Designing a nanobody against acyl-protein thioesterase 1

A phenylalanine on a surface loop marks this site on the target, acyl-protein thioesterase 1 from Fibularhizoctonia psychrophila. The site is mostly loops and also includes two methionines, a leucine, an arginine and a lysine. All structures and outcomes here are computed predictions, not measurements, and real binding may differ.

Target sequence: MEAVSKHSATIVFVHGLGDSGFGMKHIAETFQANPALKHIKWVLPHAPGRAVTANRGKAMPAWFDVVEFGSTDKEDETGMLETVSYLNGLIEKEVGAGVPPERVVLGGFSQGGAMTLLTGLTNERRLGGLVVLSGRLPLLNKFKSVTAPHSARMPIFWGHGTSDAMITYQRADESVDFLTKELGFSRSAGAVTGLEFHPYAHMGHSTSPQELTDLAAWLKRVVPDARASCDAIQLDPRTDDWLR

Starting nanobody: QVQLQESGGGLVQAGGSLRLSCAASGGTSSILAMGWFRQAPGKEREFVAASDWSKDNTYYADSVRGRFTISRDNAKNTVYLEMNSLKPEDTAVYYCAATKRLLDDPSSEEEYDFWGQGTQVTVSS

Modelled complex:
């Protein structure tokens, strides 16, 4: 989706298993209606059809095969790396169109959240941030060996329901522990850096109005609308170059 | 193999309440949805309610909406059916069902791979 006005930031938002980019449209529209976020272009990619082993081989939109629901030992690394290559292509298209990498946010829900982490933390560019909604860290046994240098400088928003039965809260907590203990992320709240982790009581494998409100506040901090800067100071713009 | 055991059935007066439980055992880590069906004497088994954990959603038959509540206990692989404002037409054998697949049509018996033996609920007038 194009931004409401000329955009100065982009979010690539990756849907979950069996959904589509069209299915994510309602989230993008909610954020574009926010005056502080109308400068953000939303890119909502569609996963290819894949036979999903854990669902009796039924074909559906999937970024990678799910061999067994709930298992971390049987992951489709090939499918995940194919998706990494595809998402990196979308990021490069935005950068090539003039959006600085620090103004590109990658995010996703569920399977899309896992792909956000794998793609964002293995990309050599410093993105503006990563959004993980009800996701988990994929390829846990191999992840440290494939992460890009300095990946811990990217801010992360992670929202997760404490009642999530598909990707349990314990699995999210394990992923966050890995990021902080092995990859050097610092926990934060209300800052422009670090890993901001939000548990949502009684939320399952879903989003909620409170989660989206918190995400909106985070987006305002990490990819602010540049037109609103320096209102309180009222300096002559021509002197900014001179002061440094 | 997943095994389902219902409990909590019994006799209750019209307007009363009951809470059914369904405990899952035997390979339960990948259950994605559980639900309740019922069968009155001489009738076909019909959908009552379902909890879809993969979409974090619940579904109810029109005849029970607002009176019955399905809920779950993540720690115990247990689903509950809280039945309020019971009517004589709620008299039936109630069956618990579960699936390890993504649920497309919660009201279709074909979606569910595992079934309990049922528990009798009798509502007297």
């Amino acid at each position: 989706m194009e931004a409401v006005s000329k955009h100065s930031a982009t979010i690539v938002f990756v849907h979950g298993l069996g959904d589509s980019g069209f299915g994510m449209k309602h989230i993008a529209e909610t954020f574009q209606a926010n005056p502080a976020l109308k400068h953000i272009k939303w890119v909502l990619p569609h996963a290819p059809g894949r036979a999903v082993t854990a669902n009796r081989g039924k074909a559906m939109p999937a970024w990678f095969d799910v061999v067994e629901f709930g298992s971390t030992d049987k992951e489709d690394e090939t499918g995940m790396l194919e998706t990494v290559s595809y998402l990196n292509g979308l990021i490069e298209k935005e950068v090539g169109a003039g959006v600085p990498p620090e103004r590109v946010v990658l995010g996703g829900f569920s399977q899309g959240g896992a792909m956000t982490l794998l793609t964002g933390l293995t990309n050599e560019r410093r993105l503006g941030g990563l959004v993980v909604l009800s996701g988990r860290l994929p390829l846990l046994n191999k992840f440290k060996s494939v992460t890009a240098p300095h990946s811990a400088r990217m801010p992360i928003f992670w929202g997760h329901g404490t009642s999530d039965a598909m990707i349990t809260y314990q699995r999210a907590d394990e992923s966050v522990d890995f990021l902080t203990k092995e990859l050097g992320f610092s926990r934060s709240a209300g800052a422009v850096t670090g890993l901001e982790f939000h548990p949502y009581a009684h939320m399952g494998h879903s989003t909620s109005p409170q989660e989206l409100t918190d995400l909106a506040a985070w987006l305002k901090r990490v990819v602010p609308d540049a037109r609103a800067s320096c209102d309180a100071i009222q300096l002559d713009p021509r002197t900014d170059d001179w002061l440094r | 193999q997943v095994q389902l055991q219902e409990s909590g059935g019994g006799l209750v007066q019209a307007g009363g309440s009951l809470r059914l439980s369904c405990a899952a055992s035997g390979g339960t880590s990948s259950i994605l949805a559980m639900g309740w069906f019922r069968q009155a004497p001489g009738k076909e088994r019909e959908f009552v309610a379902a909890s879809d954990w993969s979409k974090d959603n619940t579904y109810y038959a029109d005849s029970v909406r607002g009176r019955f509540t399905i809920s779950r206990d993540n720690a115990k692989n247990t689903v509950y059916l809280e039945m309020n404002s019971l009517k004589p037409e709620d008299t039936a054998v109630y069956y618990c069902a579960a699936t390890k697949r993504l649920l497309d049509d919660p009201s279709s018996e074909e979606e569910y791979d595992f079934w309990g033996q049922g528990t009798q609920v009798t509502v007297s007038s």

Residues are numbered sequentially along each chain, not by an antibody scheme. Every mutation is in the nanobody, whose binding loops are CDR1, CDR2 and CDR3.

1. Problem: What does Leu102→Asp in CDR3 do to the starting design? Solution: It is predicted to diminish binding. Leucine rests against the target's Leu17, Asn55, Met60 and Phe69, and its backbone hydrogen-bonds to Asn55. With aspartate, the nanobody cannot be placed reliably. A short, charged side chain probably suits these largely nonpolar surroundings poorly. The starting design stays.

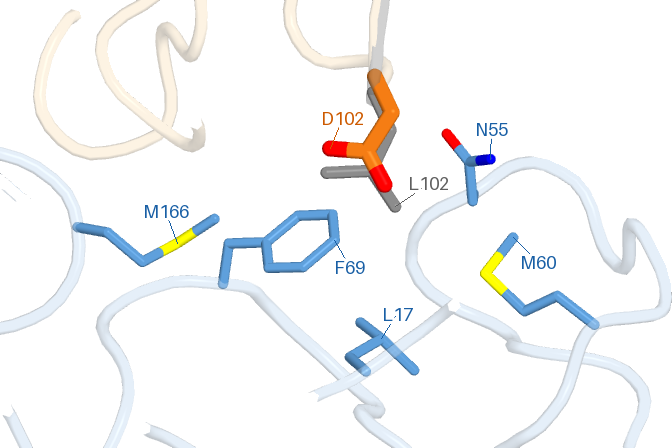
Leu102→Asp overlaid on the earlier pose, with the old side chain gray, the new one orange and target Leu17, Asn55, Met60, Phe69 and Met166 blue. Here and below, any dashes link polar atoms that lie close in one sampled model; the description keeps to bonds found in a majority of the models.

2. Problem: How does Ser54→Phe in CDR2 fare? Solution: This mutation is predicted to boost binding. Serine touches only the target's Met166, whereas phenylalanine also reaches Leu17. The broad ring seems to cover this hydrophobic patch well enough to outweigh two losses: binder Asp56's hydrogen bond to the target's Gly204 backbone, and binder Leu102's contact with Leu17. The mutant becomes the best design so far.

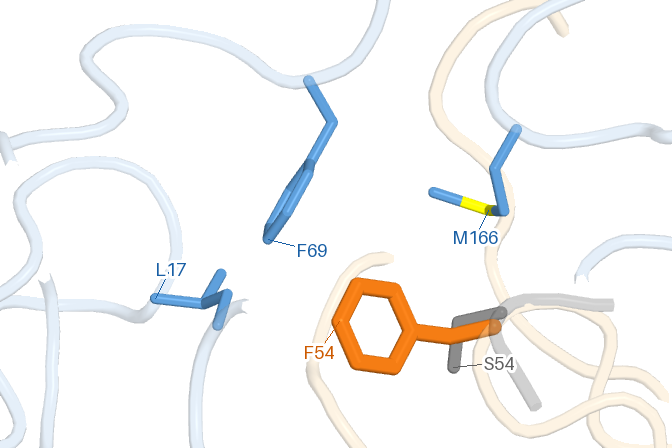
Ser54→Phe beside target Leu17, Phe69 and Met166.

3. Problem: What follows from lengthening an acid in CDR3 with Asp104→Glu? Solution: Predicted binding is essentially unchanged. In the best design so far, aspartate only grazes the target's Lys58, while glutamate forms a salt bridge with it. Water competes for charged groups, which may be why the bridge adds so little. Asp104 stays.

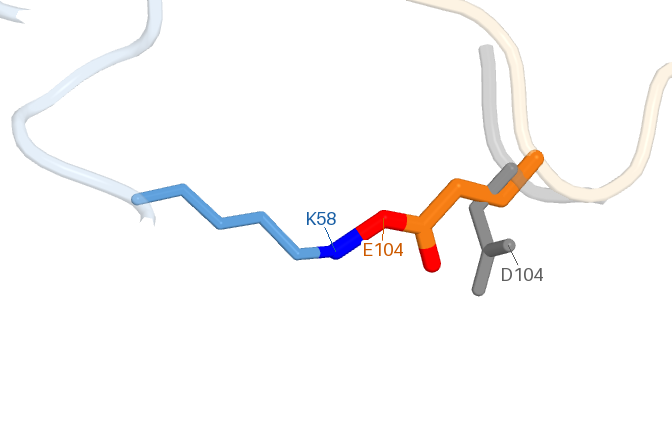
Asp104→Glu with target Lys58.

4. Problem: What is the effect of Lys100→Leu in CDR3? Solution: The change is predicted to diminish binding. Lysine hardly meets the target's Ala54 and Phe69, yet the mutant has no dependable docked position. Such faint contacts do not explain the loss, though lysine might help shape the loop. Lys100 is retained.

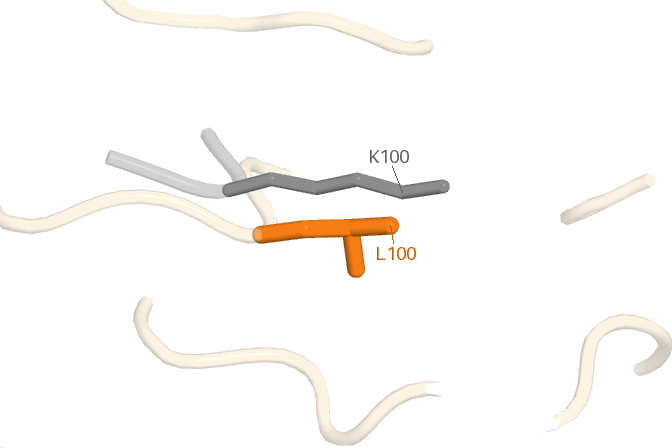
Lys100→Leu, with no target residue near enough to draw.

5. Problem: How does Arg101→Tyr in CDR3 compare with the best design so far? Solution: It is predicted to boost binding greatly. Arginine lies against the target's Arg56, putting two positive charges together. Tyrosine keeps that contact and adds the target's Ala54 and Asn55. Relief from repulsion and the particular fit of the tyrosine ring probably both contribute. Tyr101 is carried forward with Phe54.

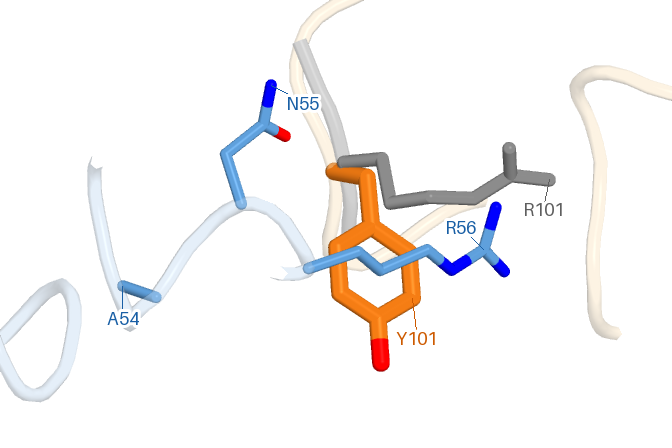
Arg101→Tyr beside target Ala54, Asn55 and Arg56.

6. Problem: What happens when Leu102→Ala shortens this CDR3 side chain? Solution: Binding is predicted to diminish sharply. Leucine nestles against the target's Asn55, Met60 and Phe69, while the alanine mutant finds no convincing placement. Alanine could in principle make the same backbone hydrogen bond to Asn55, so the missing hydrophobic bulk is the likelier cause. Leu102 stays.

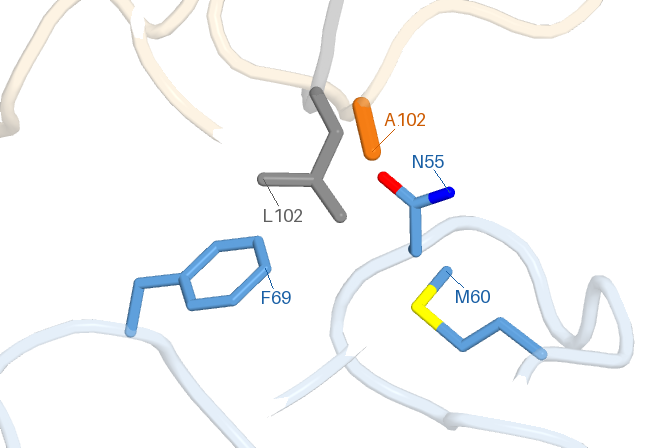
Leu102→Ala with target Asn55, Met60 and Phe69.

7. Problem: What does a negative charge do in CDR3, introduced by Tyr101→Glu? Solution: The mutation is predicted to diminish binding greatly. Glutamate touches the target's Arg56 and forms a salt bridge with it, but gives up tyrosine's contacts with Ala54 and Asn55. Pairing the charges apparently cannot replace a close fit along this target loop. Tyr101 remains.

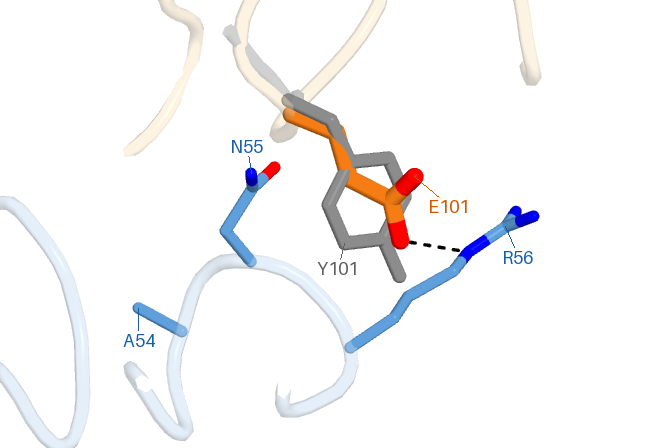
Tyr101→Glu near target Ala54, Asn55 and Arg56.

8. Problem: How does the aromatic substitution Leu102→Tyr in CDR3 turn out? Solution: Predicted binding diminishes steeply. Leucine has a defined seat on the target's Asn55, Met60 and Phe69, but the mutant's position on the target is uncertain. The ring may be too large or too flat. Together with the aspartate and alanine mutants, this suggests that size and shape matter alongside hydrophobicity. Leucine is kept.

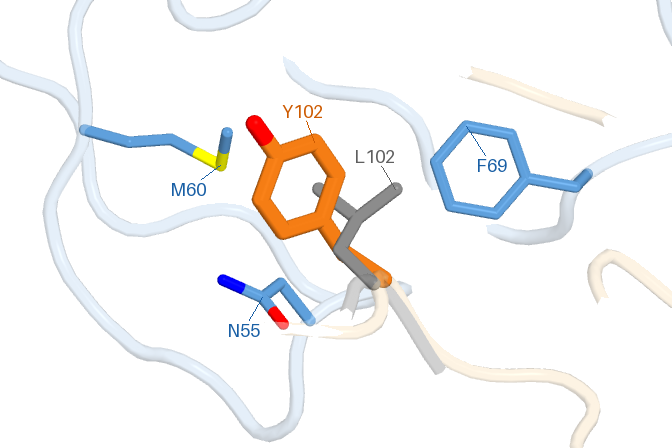
Leu102→Tyr beside target Asn55, Met60 and Phe69.

9. Problem: What comes of enlarging the CDR3 ring with Tyr101→Trp? Solution: It is predicted to diminish binding by a wide margin. Both rings lie against the target's Ala54, Asn55 and Arg56, so the contacts do not explain the difference. Tryptophan's larger outline or its lack of a hydroxyl might be responsible. Tyrosine stays.

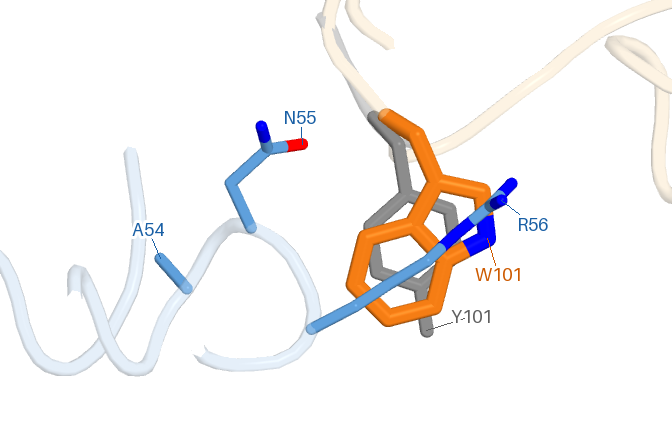
Tyr101→Trp with target Ala54, Asn55 and Arg56.

10. Problem: How does Phe54→Met, an exchange of hydrophobic residues in CDR2, affect the design? Solution: Binding is predicted to diminish greatly. Methionine meets the same target residues as phenylalanine, Leu17 and Met166, so no lost partner accounts for this. A rigid ring may cover the patch better than a flexible chain, which also loses more freedom on binding. Phe54 is retained.

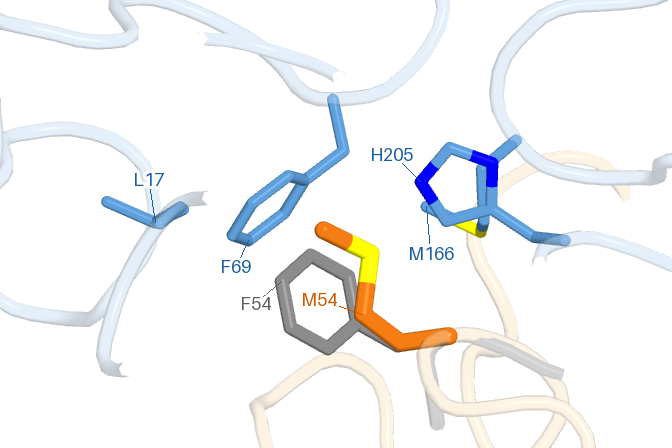
Phe54→Met among target Leu17, Phe69, Met166 and His205.

11. Problem: What does Ser30→Leu do in CDR1? Solution: It is predicted to boost binding. Serine only brushes the target's Phe69, whereas leucine settles against both Phe69 and Met166. The binder's Leu32 already touches that pair, so the added leucine probably extends an existing hydrophobic cluster. Leu30 joins Phe54 and Tyr101 in the best design so far.

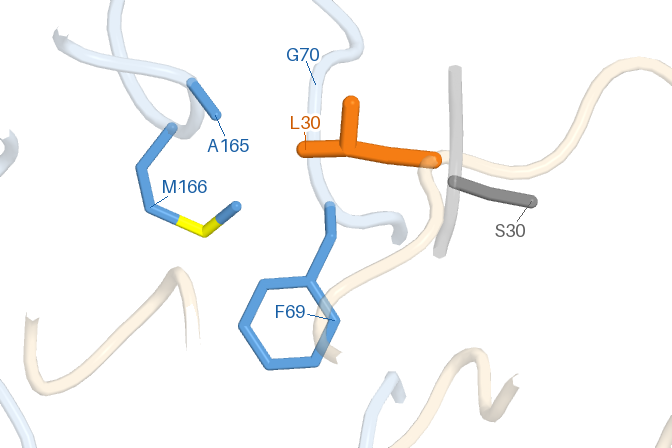
Ser30→Leu near target Phe69, Gly70, Ala165 and Met166.

12. Problem: With Leu30 and Tyr101 now in the binder, how does Asp104→Glu fare? Solution: Predicted binding holds about level. Here aspartate already forms a salt bridge with the target's Lys58, and glutamate does likewise. Lysine's flexible side chain can presumably accommodate either length of acid. Asp104 remains.

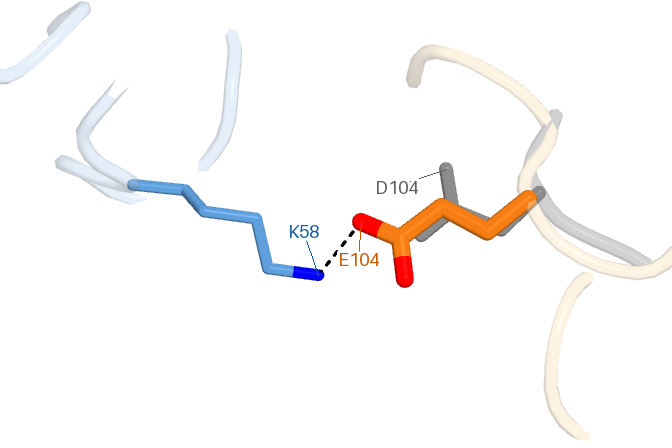
Asp104→Glu beside target Lys58.

13. Problem: What results from moving a side-chain branch in CDR1 with Leu32→Ile? Solution: The swap is predicted to diminish binding. Both isomers touch the target's Phe69 and Met166, but contacts shift elsewhere. Binder Leu30 gains target Gly70, binder Phe54 gains target Phe69, and binder Leu102 forms a backbone-to-backbone hydrogen bond with target Ala54. Meanwhile, binder Asp56 stops packing against target Gly204 and Ser206, and binder Arg72 loses its hydrogen bond to the target's Ser163 backbone. The losses appear to outweigh the gains, and Leu32 stays.

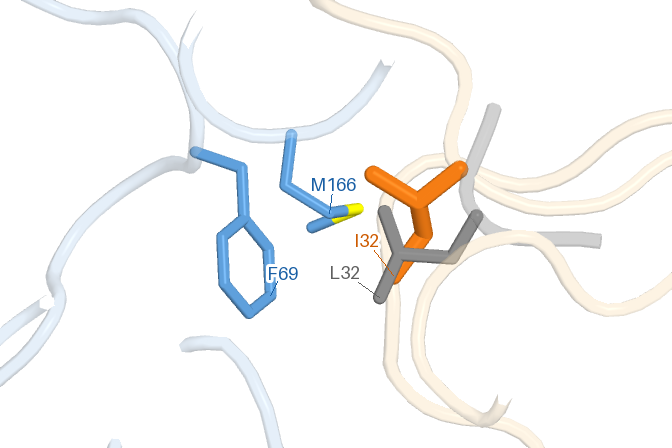
Leu32→Ile with target Phe69 and Met166.

14. Problem: What is the effect of adding a positive charge to CDR1 with Thr28→Arg? Solution: Predicted binding diminishes. Threonine scarcely reaches the target's Glu68, and arginine makes no consistent contact with the target. A nearby opposite charge thus does not guarantee a salt bridge, although the contacts leave the decline itself unexplained. Thr28 is kept.

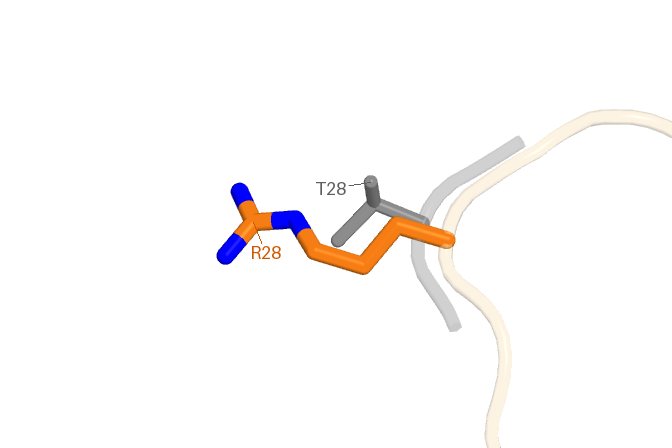
Thr28→Arg, with no target residue close enough to show.

15. Problem: How does the design respond to Asp56→Tyr in CDR2? Solution: This mutation is predicted to diminish binding sharply. Aspartate fits against the target's Gly204, His205 and Ser206 and hydrogen-bonds to Ser206, while tyrosine merely skims Gly204 and His205. Binder Trp53 also loses contact with target Ala165, and binder Arg72 loses its hydrogen bond to the target's Ser163 backbone. The bulky ring may push this side of the interface apart. Asp56 stays.

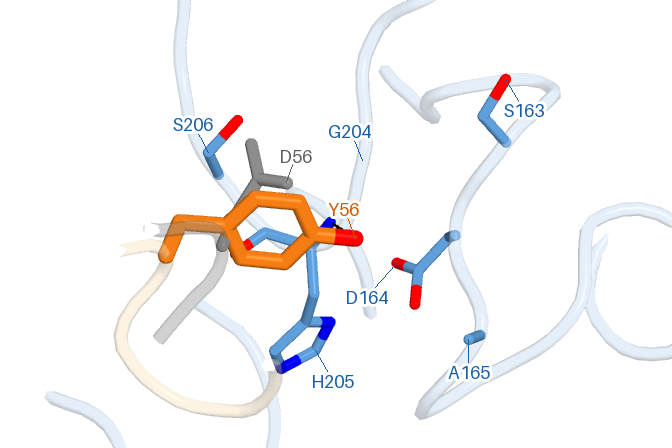
Asp56→Tyr near target Ser163, Asp164, Ala165, Gly204, His205 and Ser206.

16. Problem: What does the smaller ring of Trp53→Tyr do in CDR2? Solution: It leaves predicted binding about the same. Either ring rests on the target's Ala165, whose small side chain probably needs little cover. The mutant adds a contact between binder Leu30 and target Gly70, and a hydrogen bond from binder Asn74 to the target's Ser163 backbone, without a clear benefit. Trp53 is retained.

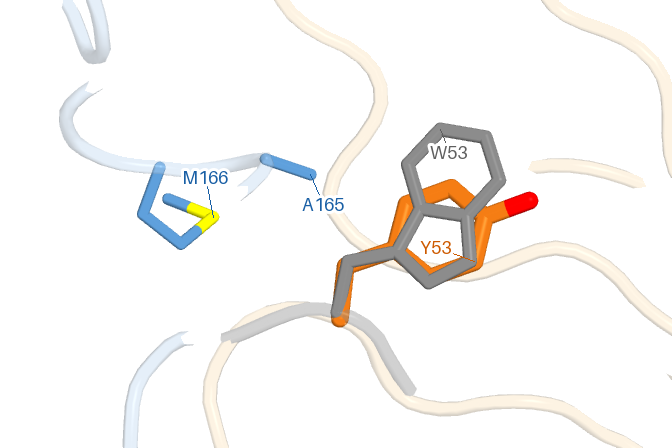
Trp53→Tyr beside target Ala165 and Met166.

The best design overall carries Ser30→Leu + Ser54→Phe + Arg101→Tyr. It is predicted to bind far better than the starting nanobody, and its interface is modelled with confidence.

Final sequence: QVQLQESGGGLVQAGGSLRLSCAASGGTSLILAMGWFRQAPGKEREFVAASDWFKDNTYYADSVRGRFTISRDNAKNTVYLEMNSLKPEDTAVYYCAATKYLLDDPSSEEEYDFWGQGTQVTVSS

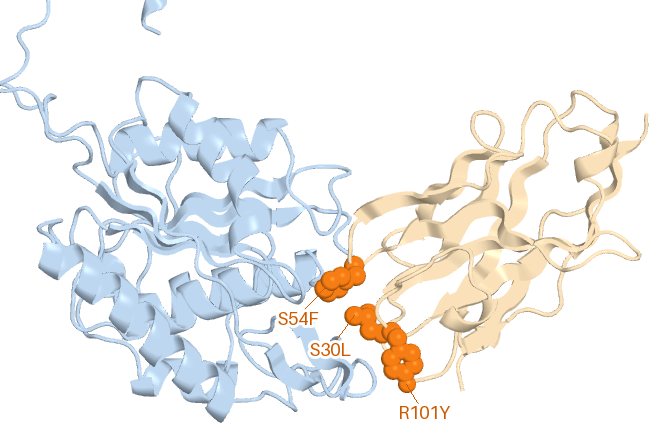
The final complex, with the target pale blue, the binder pale orange and the side chains that differ from the start as orange spheres.

Against this target, the predictions favor well-fitted hydrophobic side chains. The binder's Leu30 and Leu32 cover target Phe69 and Met166, its Phe54 covers target Leu17 and Met166, and its Leu102 sits against target Asn55, Met60 and Phe69. At binder position 101, facing target Ala54, Asn55 and Arg56, tyrosine is strongly preferred to arginine, glutamate or tryptophan.

Around that core, the predictions favor keeping the binder's small, polar Asp56 beside target Ser206. Binder position 53 accepts tryptophan or tyrosine, and position 104 accepts either acid. Binder Arg72, in the framework, hydrogen-bonds to the target's Ser163 backbone, and binder Asp113 pairs with target Arg56, though neither is tested by mutation.

The predictions argue against aspartate, alanine or tyrosine at binder position 102, tyrosine at 56, and even the mild-looking methionine at 54 or isoleucine at 32. They also disfavor leucine at 100 and arginine at 28, although those positions hardly meet the target. Overall, they reward a close fit more than an added salt bridge.